Let's start with the target, a response regulator receiver domain-containing protein from Maribacter. Receiver domains are the switch modules of bacterial two-component signalling.

Target: MKVDTVCIIDDDPICVYGTKILLNHNNFVSANILVYEDGYEALNNLTSLLKSGQRMPDIILLDLNMPVMNGWEFLDKFQKLTFRNKPQVFIVSSHFDQSEIKKGRSYELVRDFISKPLIAKNLNDIIAMSKVAV

The binder is a 92-residue helical miniprotein.

Starting design: MKEREKILLKKGLTEEEIEELYEEFVSLAEEKSGLDDRNELEIYFDFGVVFAEEGVPEKSAKKYMKKMPGVNDELLEVFLKGYRFLVKLLSQ

A model of the two together, with the target as the first chain:
């Protein structure tokens, strides 16, 4: 069974390219990868998908440190939306401490934290997690 | 379709040429590493092609790749082969 759509929200193009490579090498991900470079762009586009009745991404890979709207600000607004299919958020960051982990766990949509750089094992774990009912 | 394949097709290589290039680099990596897992070798090769296509300077790309858990000199060589091949293609 394949994950239909993965959304990458990250302002670092090197991280985005690396994540795309990993996704393209994974047989459980279909062809749909969405990329947004900050929380504001992501929020506007994902809200537009929701309002038009289009399917939300199954998995969101979310960076915390972005310009314009950071990952926390994105989560604060995004979590208030009502979803037909709930996206599963995985926070991907170079560094996070216990207070950030605790904060992230307070968001219903957030499933886990993953350290950068993302590796193939992380993606396999994310996909396995995504198949388990929330 | 792999991201490298999209890039190389856009740059004018045929599907056959792309497959031949990939097989050459994978064979080199298998010889050097003794690895049975071609997926990991392919990932490193594709990092090279994609980073070069996006214009990431080699020094910056190599610095990022050195942070990858499990990276070694053979995997970095596979990355550099993919990178430098595309740089050569772009210089034509």
């Amino acid at each position: 069974m394949k994950v239909d759509t993965v959304c990458i929200i990250d302002d670092d193009p090197i991280c985005v390219y690396g994540t795309k490579i990993l996704l393209n090498h994974n047989n459980f991900v279909s062809a749909n990868i969405l990329v947004y470079e900050d929380g504001y762009e992501a929020l506007n586009n994902l809200t537009s998908l929701l309002k038009s009745g289009q399917r939300m991404p199954d998995i969101i890979l979310l960076d915390l440190n972005m310009p314009v709207m950071n990952g926390w600000e994105f989560l604060d607004k995004f979590q208030k939306l009502t979803f037909r299919n709930k996206p599963q958020v995985f926070i991907v960051s170079s560094h996070f401490d216990q207070s950030e982990i605790k904060k992230g766990r307070s968001y219903e949509l957030v499933r886990d934290f993953i350290s950068k750089p993302l590796i193939a094992k992380n993606l396999n774990d994310i996909i396995a997690m995504s198949k388990v009912a929330v | 379709m792999k991201e490298r394949e999209k890039i190389l097709l856009k740059k004018g290589l045929t599907e056959e040429e792309i497959e031949e290039l990939y097989e050459e680099f994978v064979s080199l990596a298998e010889e050097k590493s003794g690895l049975d897992d071609r997926n990991e070798l392919e990932i490193y090769f594709d990092f090279g092609v994609v980073f070069a296509e996006e214009g990431v300077p080699e020094k910056s790309a190599k610095k990022y790749m050195k942070k990858m858990p499990g990276v070694n000199d053979e995997l970095l060589e596979v990355f550099l082969k993919g990178y430098r091949f595309l740089v050569k293609l772009l210089s034509q």

The binder's third helix does most of the work. Near its start, Glu42, Ile43 and Asp46 gather around the target's His25, joined by Lys2 from the binder's N-terminal loop. Further along, Phe47 and Val50 meet target Ile21, while Phe51 and Glu54 reach Tyr17. Just past that helix, Val56 touches Ile14 and Tyr17. The fourth helix brings Tyr64 and Lys67 to the target's Pro117, and the loop after it sets Met68 and Pro69 against Ile119. So the surface is largely greasy, with a histidine at one end and a tyrosine in the middle.

One caution: all the structures and all the verdicts here are computed, by comparing modelled interfaces, and nothing has been measured.

Each design changes the working design, meaning the best one so far.

### Phe47Met

I'd call Phe47Met a predicted winner for binding the target, by a plain margin, and it becomes the working design. Phe47 sits mid-helix against the target's Gly18 and Ile21. Met47 keeps both and adds Leu22, while the binder's Tyr64 picks up Gly18. My inference is that a flexible, greasy methionine suits this aliphatic patch better than a rigid ring.

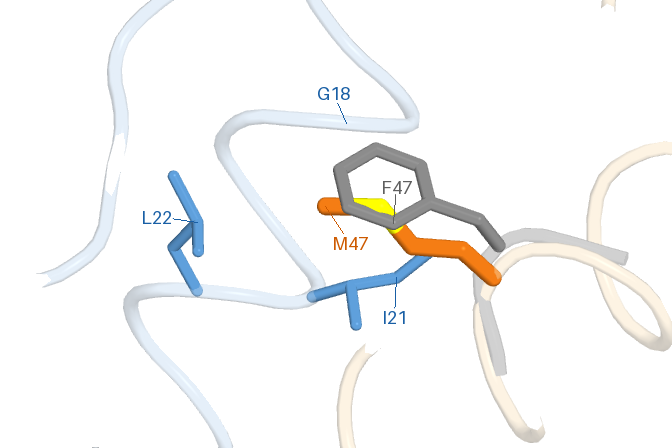
Phe47Met, with the old side chain in gray, the new one in orange, and target residues Gly18, Ile21 and Leu22 in blue. In every panel, a dashed line is a polar contact in that particular model; only those that persist from model to model count as bonds in the text.

### Glu42Asn and Phe51Leu

For binding to the target, Glu42Asn with Phe51Leu is predicted to be strongly detrimental, so the working design stays. Before the changes, Glu42 lies against the target's His25, and Phe51 covers Ile14, Tyr17 and Gly18. Afterwards the model finds no placement it trusts, so there are no new contacts to compare. Leucine lacks the aromatic ring, and asparagine lacks the negative charge; either loss could matter, and the pair can't tell us which.

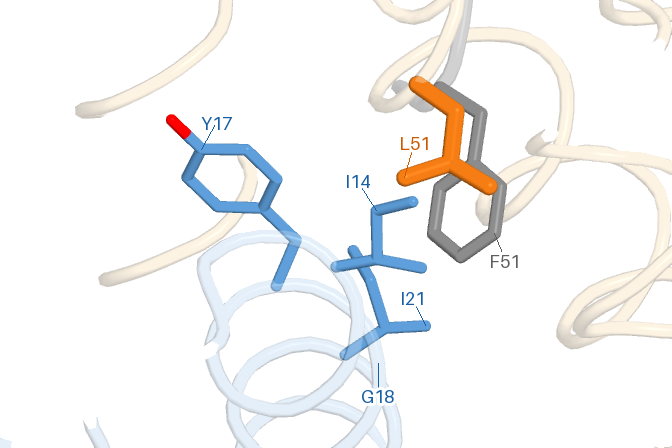
Phe51Leu beside target residues Ile14, Tyr17, Gly18 and Ile21.

### Glu54Met

Evaluated Glu54Met, a single change near the end of the third helix. This binder is predicted to bind far more weakly than the working design, which carries on unchanged. Glu54 rests against the target's Tyr17; with Met54, the modelled complex is no longer reliable. Methionine is about as long as glutamate, so length alone is unlikely to be the issue. Losing the charge is the likelier reason.

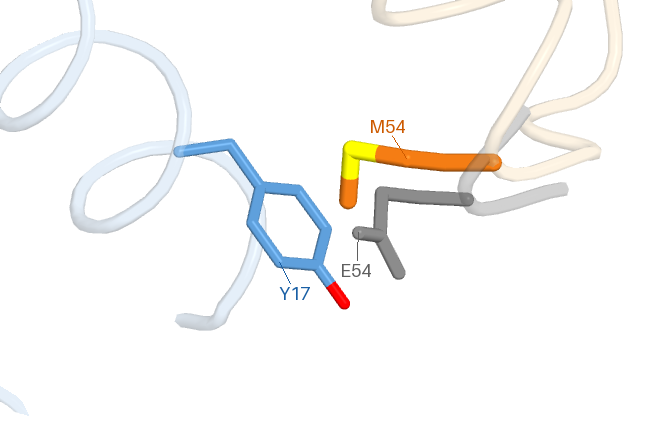
Glu54Met laid onto the earlier design's pose, beside target Tyr17.

### Glu42Arg and Ile43Val

Once Glu42Arg and Ile43Val are made, the predicted interaction with the target is severely undermined, and neither change is kept. Glu42 touches the target's His25, and Ile43 touches both Leu22 and His25. No dependable pose comes back for the pair. Arginine reverses the charge at 42, while valine only trims a little bulk at 43, so I'd lean towards the arginine as the bigger disturbance. That remains a guess, because they were changed together.

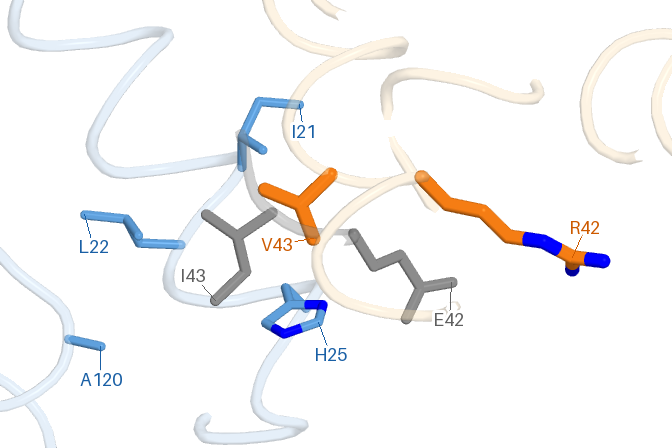
Glu42Arg and Ile43Val beside target residues Ile21, Leu22, His25 and Ala120.

### Asn39His and Lys81Glu

I'd call Asn39His with Lys81Glu a clear loser for binding the target, with a large predicted drop. The working design is untouched. Asn39, at the start of the third helix, only grazes the target's His25, and Lys81, out on the fifth helix, has no steady contact at all. The model can't place the changed binder with confidence. The old contacts are too slight to explain so large a fall.

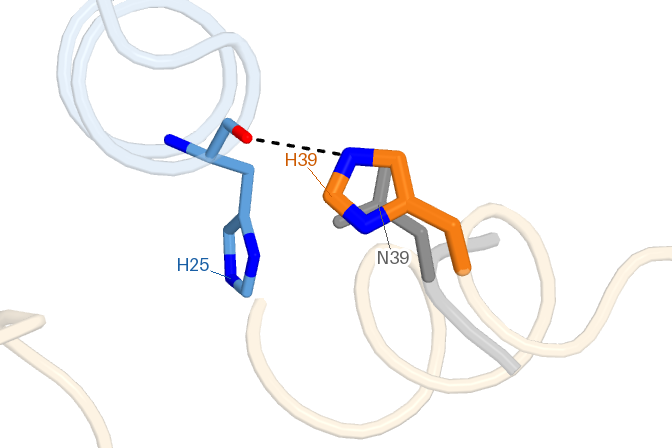
Asn39His beside target His25.

### Ile43Asn and Asp46Tyr

For binding to the target, Ile43Asn with Asp46Tyr is predicted to be heavily detrimental, and the working design stands. Ile43 packs against the target's Leu22 and His25; Asp46 hydrogen-bonds to His25 as well as touching it. With both replaced, the pose can't be trusted. The pair puts a polar group where a greasy one was and an uncharged ring where an acid was, which plausibly suits neither spot.

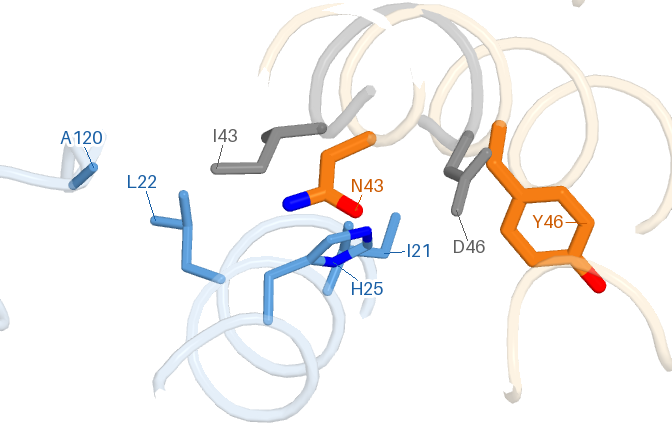
Ile43Asn and Asp46Tyr laid onto the earlier design's pose, beside target residues Ile21, Leu22, His25 and Ala120.

### Glu3Tyr and Met68Leu

Evaluated Glu3Tyr with Met68Leu. This binder is predicted to bind far more weakly than the working design, so both changes are dropped. Glu3, on the first helix, hydrogen-bonds to the target's Asn24. Met68, in the loop after the fourth helix, covers Pro117 and Ile119. The new complex isn't modelled reliably. Since Met68Leu swaps one greasy side chain for another, the lost acid at position 3 is the more obvious suspect, though the pair leaves it unproven.

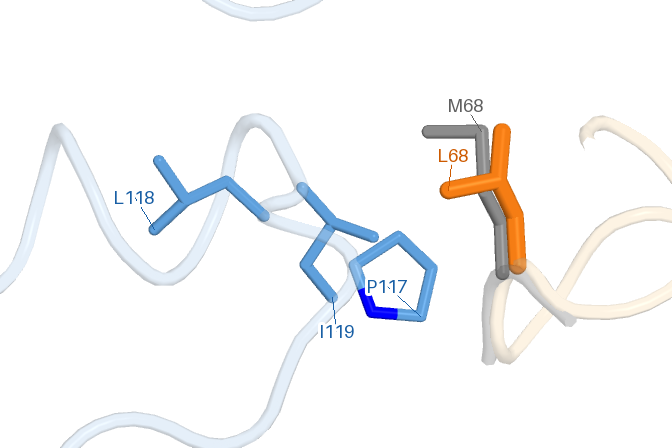
Met68Leu beside target residues Pro117, Leu118 and Ile119.

### Asp46Ala and Val56Ala

Once Asp46Ala and Val56Ala are made, the interaction with the target is, by prediction, badly undermined. The working design doesn't move. Asp46 gives up its side-chain hydrogen bond to the target's His25, and Val56, which touches Ile14 and Tyr17, is cut back to a methyl group. The model offers no pose to rely on. Both changes remove side-chain atoms from the interface, which probably leaves it underfilled.

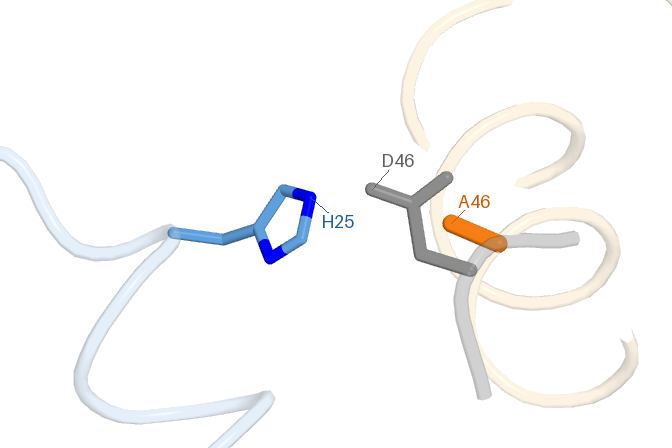
Asp46Ala laid onto the earlier design's pose, beside target His25.

### Glu54Ile

I'd call Glu54Ile a predicted loser for binding the target, by a plain margin rather than a huge one, so Glu54 stays. This time the pose holds. Ile54 still touches the target's Tyr17 and adds Pro13, and Val50 gains Tyr17. But Val56 lets go of Tyr17, and Tyr64 lets go of Cys15 and Gly18. The greasy side chain makes its own contacts, apparently at its neighbours' expense.

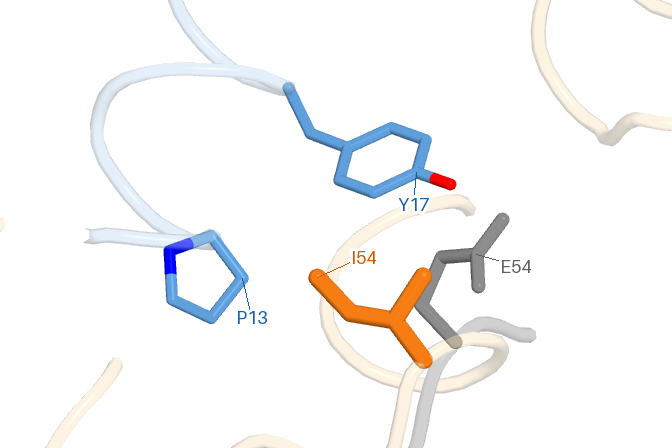
Glu54Ile beside target residues Pro13 and Tyr17.

### Gly48Ala and Glu54Lys

For binding to the target, Gly48Ala with Glu54Lys is predicted to be beneficial, a plain gain, and both changes go into the working design. Residue 48 has no steady target contact before or after. Lys54 rests on the target's Tyr17 just as Glu54 did, and Val50 now reaches Tyr17 too, while Met47 loses Leu22 and Phe51 loses Gly18. Lysine pairs a long carbon chain with a charged end, which may suit a tyrosine at the edge of the interface. Alanine generally favours a helix more than glycine does, so it may share the credit.

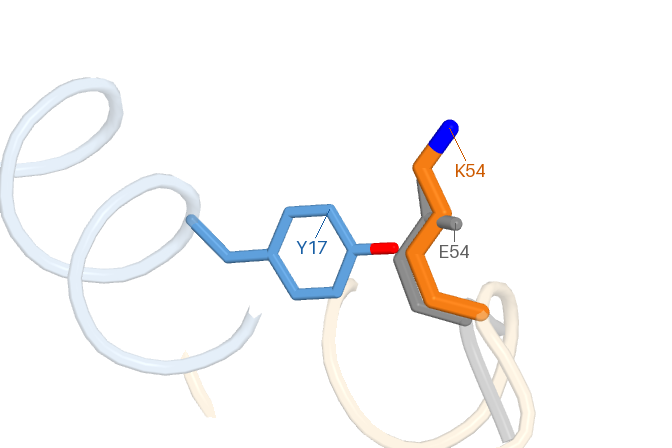
Glu54Lys beside target Tyr17.

### Arg4Tyr and Gly70Asp

Evaluated Arg4Tyr with Gly70Asp. This binder is predicted to bind more strongly than the working design, by a plain margin, and replaces it. Neither residue, one on the first helix and one in the loop after the fourth, has a steady target contact before or after. Elsewhere, Lys2 regains the target's His25, Asp46 gains Ile21, and Glu3 loses its hydrogen bond to Asn24. These small shifts don't really explain the gain.

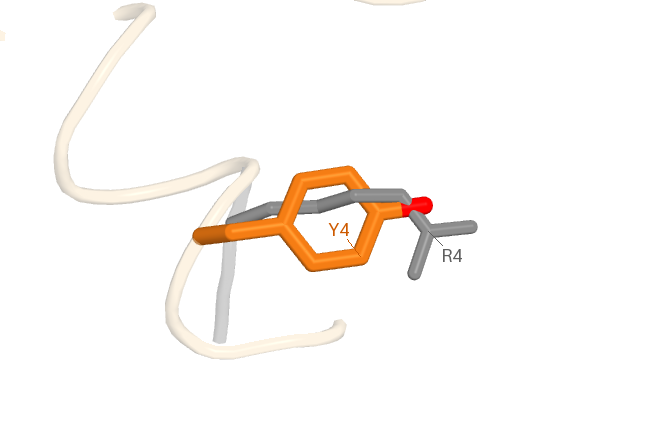
Arg4Tyr, with no target residue close enough to be drawn.

### Lys54Thr and Ser60Tyr

Once Lys54Thr and Ser60Tyr are made, the predicted interaction with the target is greatly undermined, so the working design keeps Lys54 and Ser60. On contacts alone you might expect otherwise: Thr54 still touches the target's Tyr17, and Tyr60 now sits firmly against Ile14, where Ser60 only brushed it. Threonine is short and uncharged, which may matter at 54, but the bulky tyrosine on the fourth helix could equally be to blame.

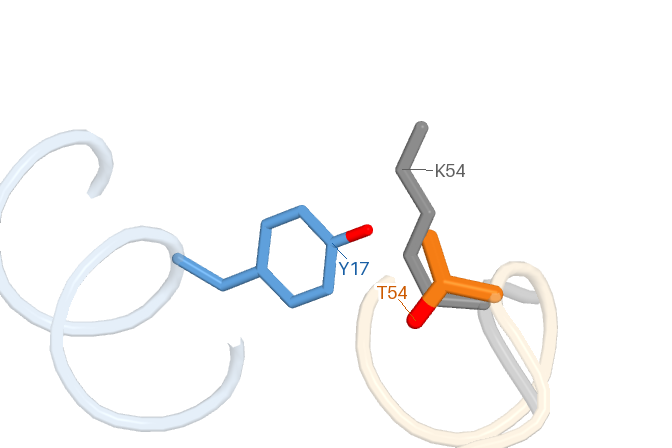
Lys54Thr beside target Tyr17.

### Met68Tyr

I'd call Met68Tyr neutral for binding the target, as far as the prediction can tell, and the working design keeps its methionine. Tyr68 covers the target's Pro117 and Ile119 just as Met68 does, though neighbouring Pro69 loses its own touch on Ile119. A large, mostly nonpolar side chain seems to be enough here, whether or not it carries a ring.

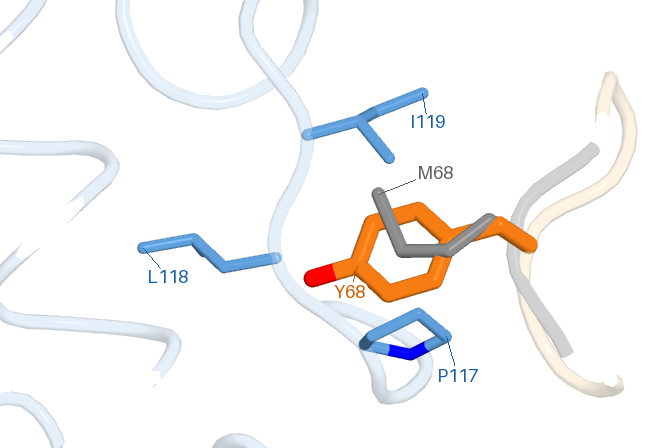
Met68Tyr beside target residues Pro117, Leu118 and Ile119.

### Phe51Tyr and Lys54Leu

For binding to the target, Phe51Tyr with Lys54Leu is predicted to be strongly detrimental, and the working design stays put. Phe51 lies against the target's Ile14 and Tyr17, and Lys54 shares that Tyr17. No trustworthy pose emerges with the two replaced. Tyrosine adds a polar hydroxyl in a greasy spot, and leucine strips the charge from 54. Either could hurt, and nothing here separates them.

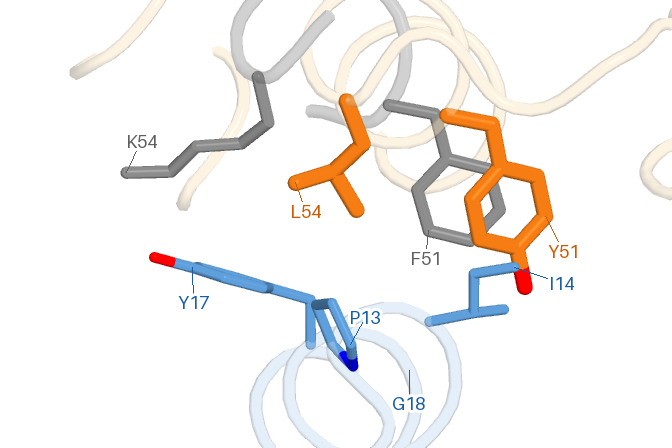
Phe51Tyr and Lys54Leu beside target residues Pro13, Ile14, Tyr17 and Gly18.

### Tyr64Phe

Evaluated Tyr64Phe, which removes a single hydroxyl group. This binder is predicted to bind more weakly than the working design, by a plain margin, so Tyr64 remains. On the fourth helix, Tyr64 touches the target's Ile14, Cys15, Gly18 and Pro117. Phe64 keeps only Ile14 and Pro117. As a lone change, this one points at the hydroxyl itself, which seems to help the ring hold its wider set of contacts.

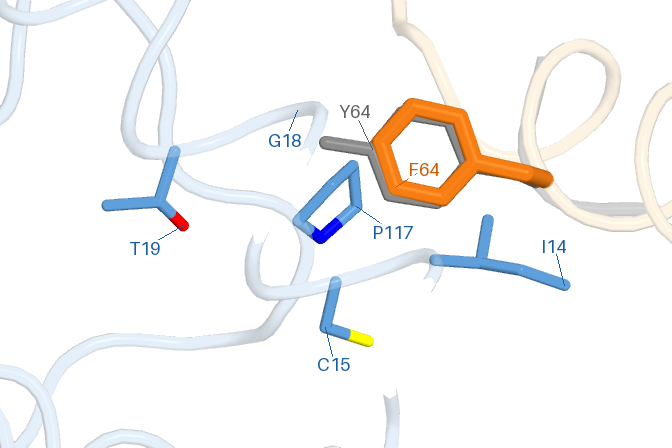
Tyr64Phe beside target residues Ile14, Cys15, Gly18, Thr19 and Pro117.

### Glu42Tyr and Asp46Leu

Once Glu42Tyr and Asp46Leu are made, the interaction with the target is deeply undermined, again by prediction, and the working design is retained. Yet Tyr42 still touches the target's His25, Leu46 still touches Ile21, and Asn39 even gains a hydrogen bond to His25. Against that, Lys2 loses His25 and Tyr64 loses Gly18. Two acids vanish at once, and I suspect the lost negative charge near the histidine counts for more than the contacts kept.

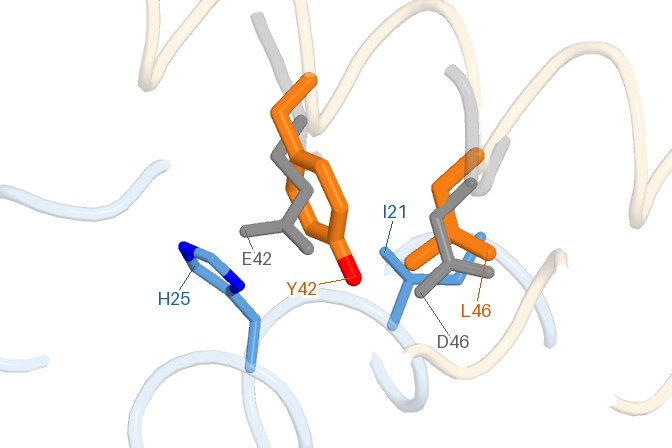
Glu42Tyr and Asp46Leu beside target residues Ile21 and His25.

### Lys2His and Pro69Ile

I'd call Lys2His with Pro69Ile a loser for binding the target, with a large predicted drop, so neither is adopted. Lys2 rests on the target's His25, and the shorter His2 scarcely reaches it. Ile69 loses Pro69's contact with Ile119. Ile43 and Met47 gain Leu22 and Phe51 gains Gly18, but Val50 loses Tyr17. The weakened contacts at both changed positions fit the result, without saying which matters more.

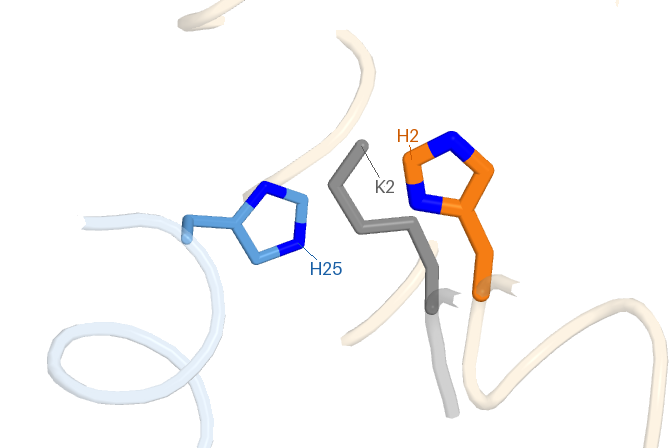
Lys2His beside target His25.

### Where this leaves us

The best design overall is therefore the one carrying Arg4Tyr, Phe47Met, Gly48Ala, Glu54Lys and Gly70Asp. It is predicted to bind far more strongly than the starting design, through a confidently modelled interface.

Final design: MKEYEKILLKKGLTEEEIEELYEEFVSLAEEKSGLDDRNELEIYFDMAVVFAEKGVPEKSAKKYMKKMPDVNDELLEVFLKGYRFLVKLLSQ

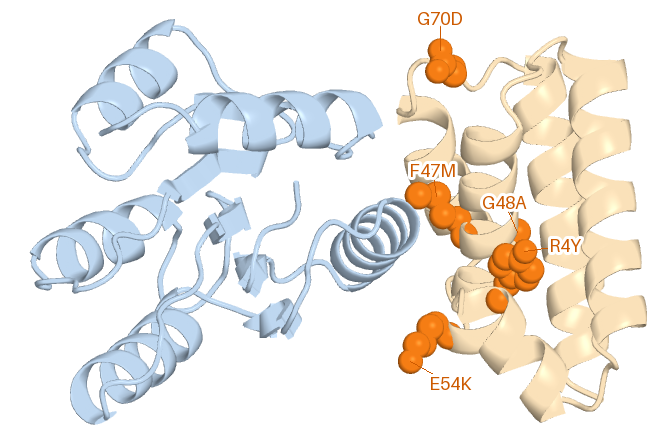
The whole final complex, with the target in pale blue, the binder in pale orange, and the side chains that differ from the start as orange spheres.

What does this target want from a binder? The predictions favor a greasy helix face laid over Ile14, Tyr17, Gly18 and Ile21. Position 47 does better with flexible methionine than with phenylalanine. Position 51 is best left as phenylalanine, though both alternatives came with a partner change. Position 64 wants a tyrosine, hydroxyl included, and that lesson comes from a change made alone.

Around the target's His25, the predictions favor keeping the acids at 42 and 46, the isoleucine at 43 and the lysine at 2. Every replacement there fares far worse, but always as part of a pair, so treat each position as probable rather than settled.

At 54, facing Tyr17, a long charged side chain looks best. Glutamate serves and lysine comes with a gain, though Gly48Ala arrived alongside it. Methionine and isoleucine each lose ground on their own, so avoid uncharged, greasy residues there. At 68, over Pro117 and Ile119, methionine and tyrosine do about equally well.

Finally, don't judge a change by its contacts alone. Some designs here keep or gain contacts and are still predicted to bind worse, while Arg4Tyr with Gly70Asp helps without touching the target at all.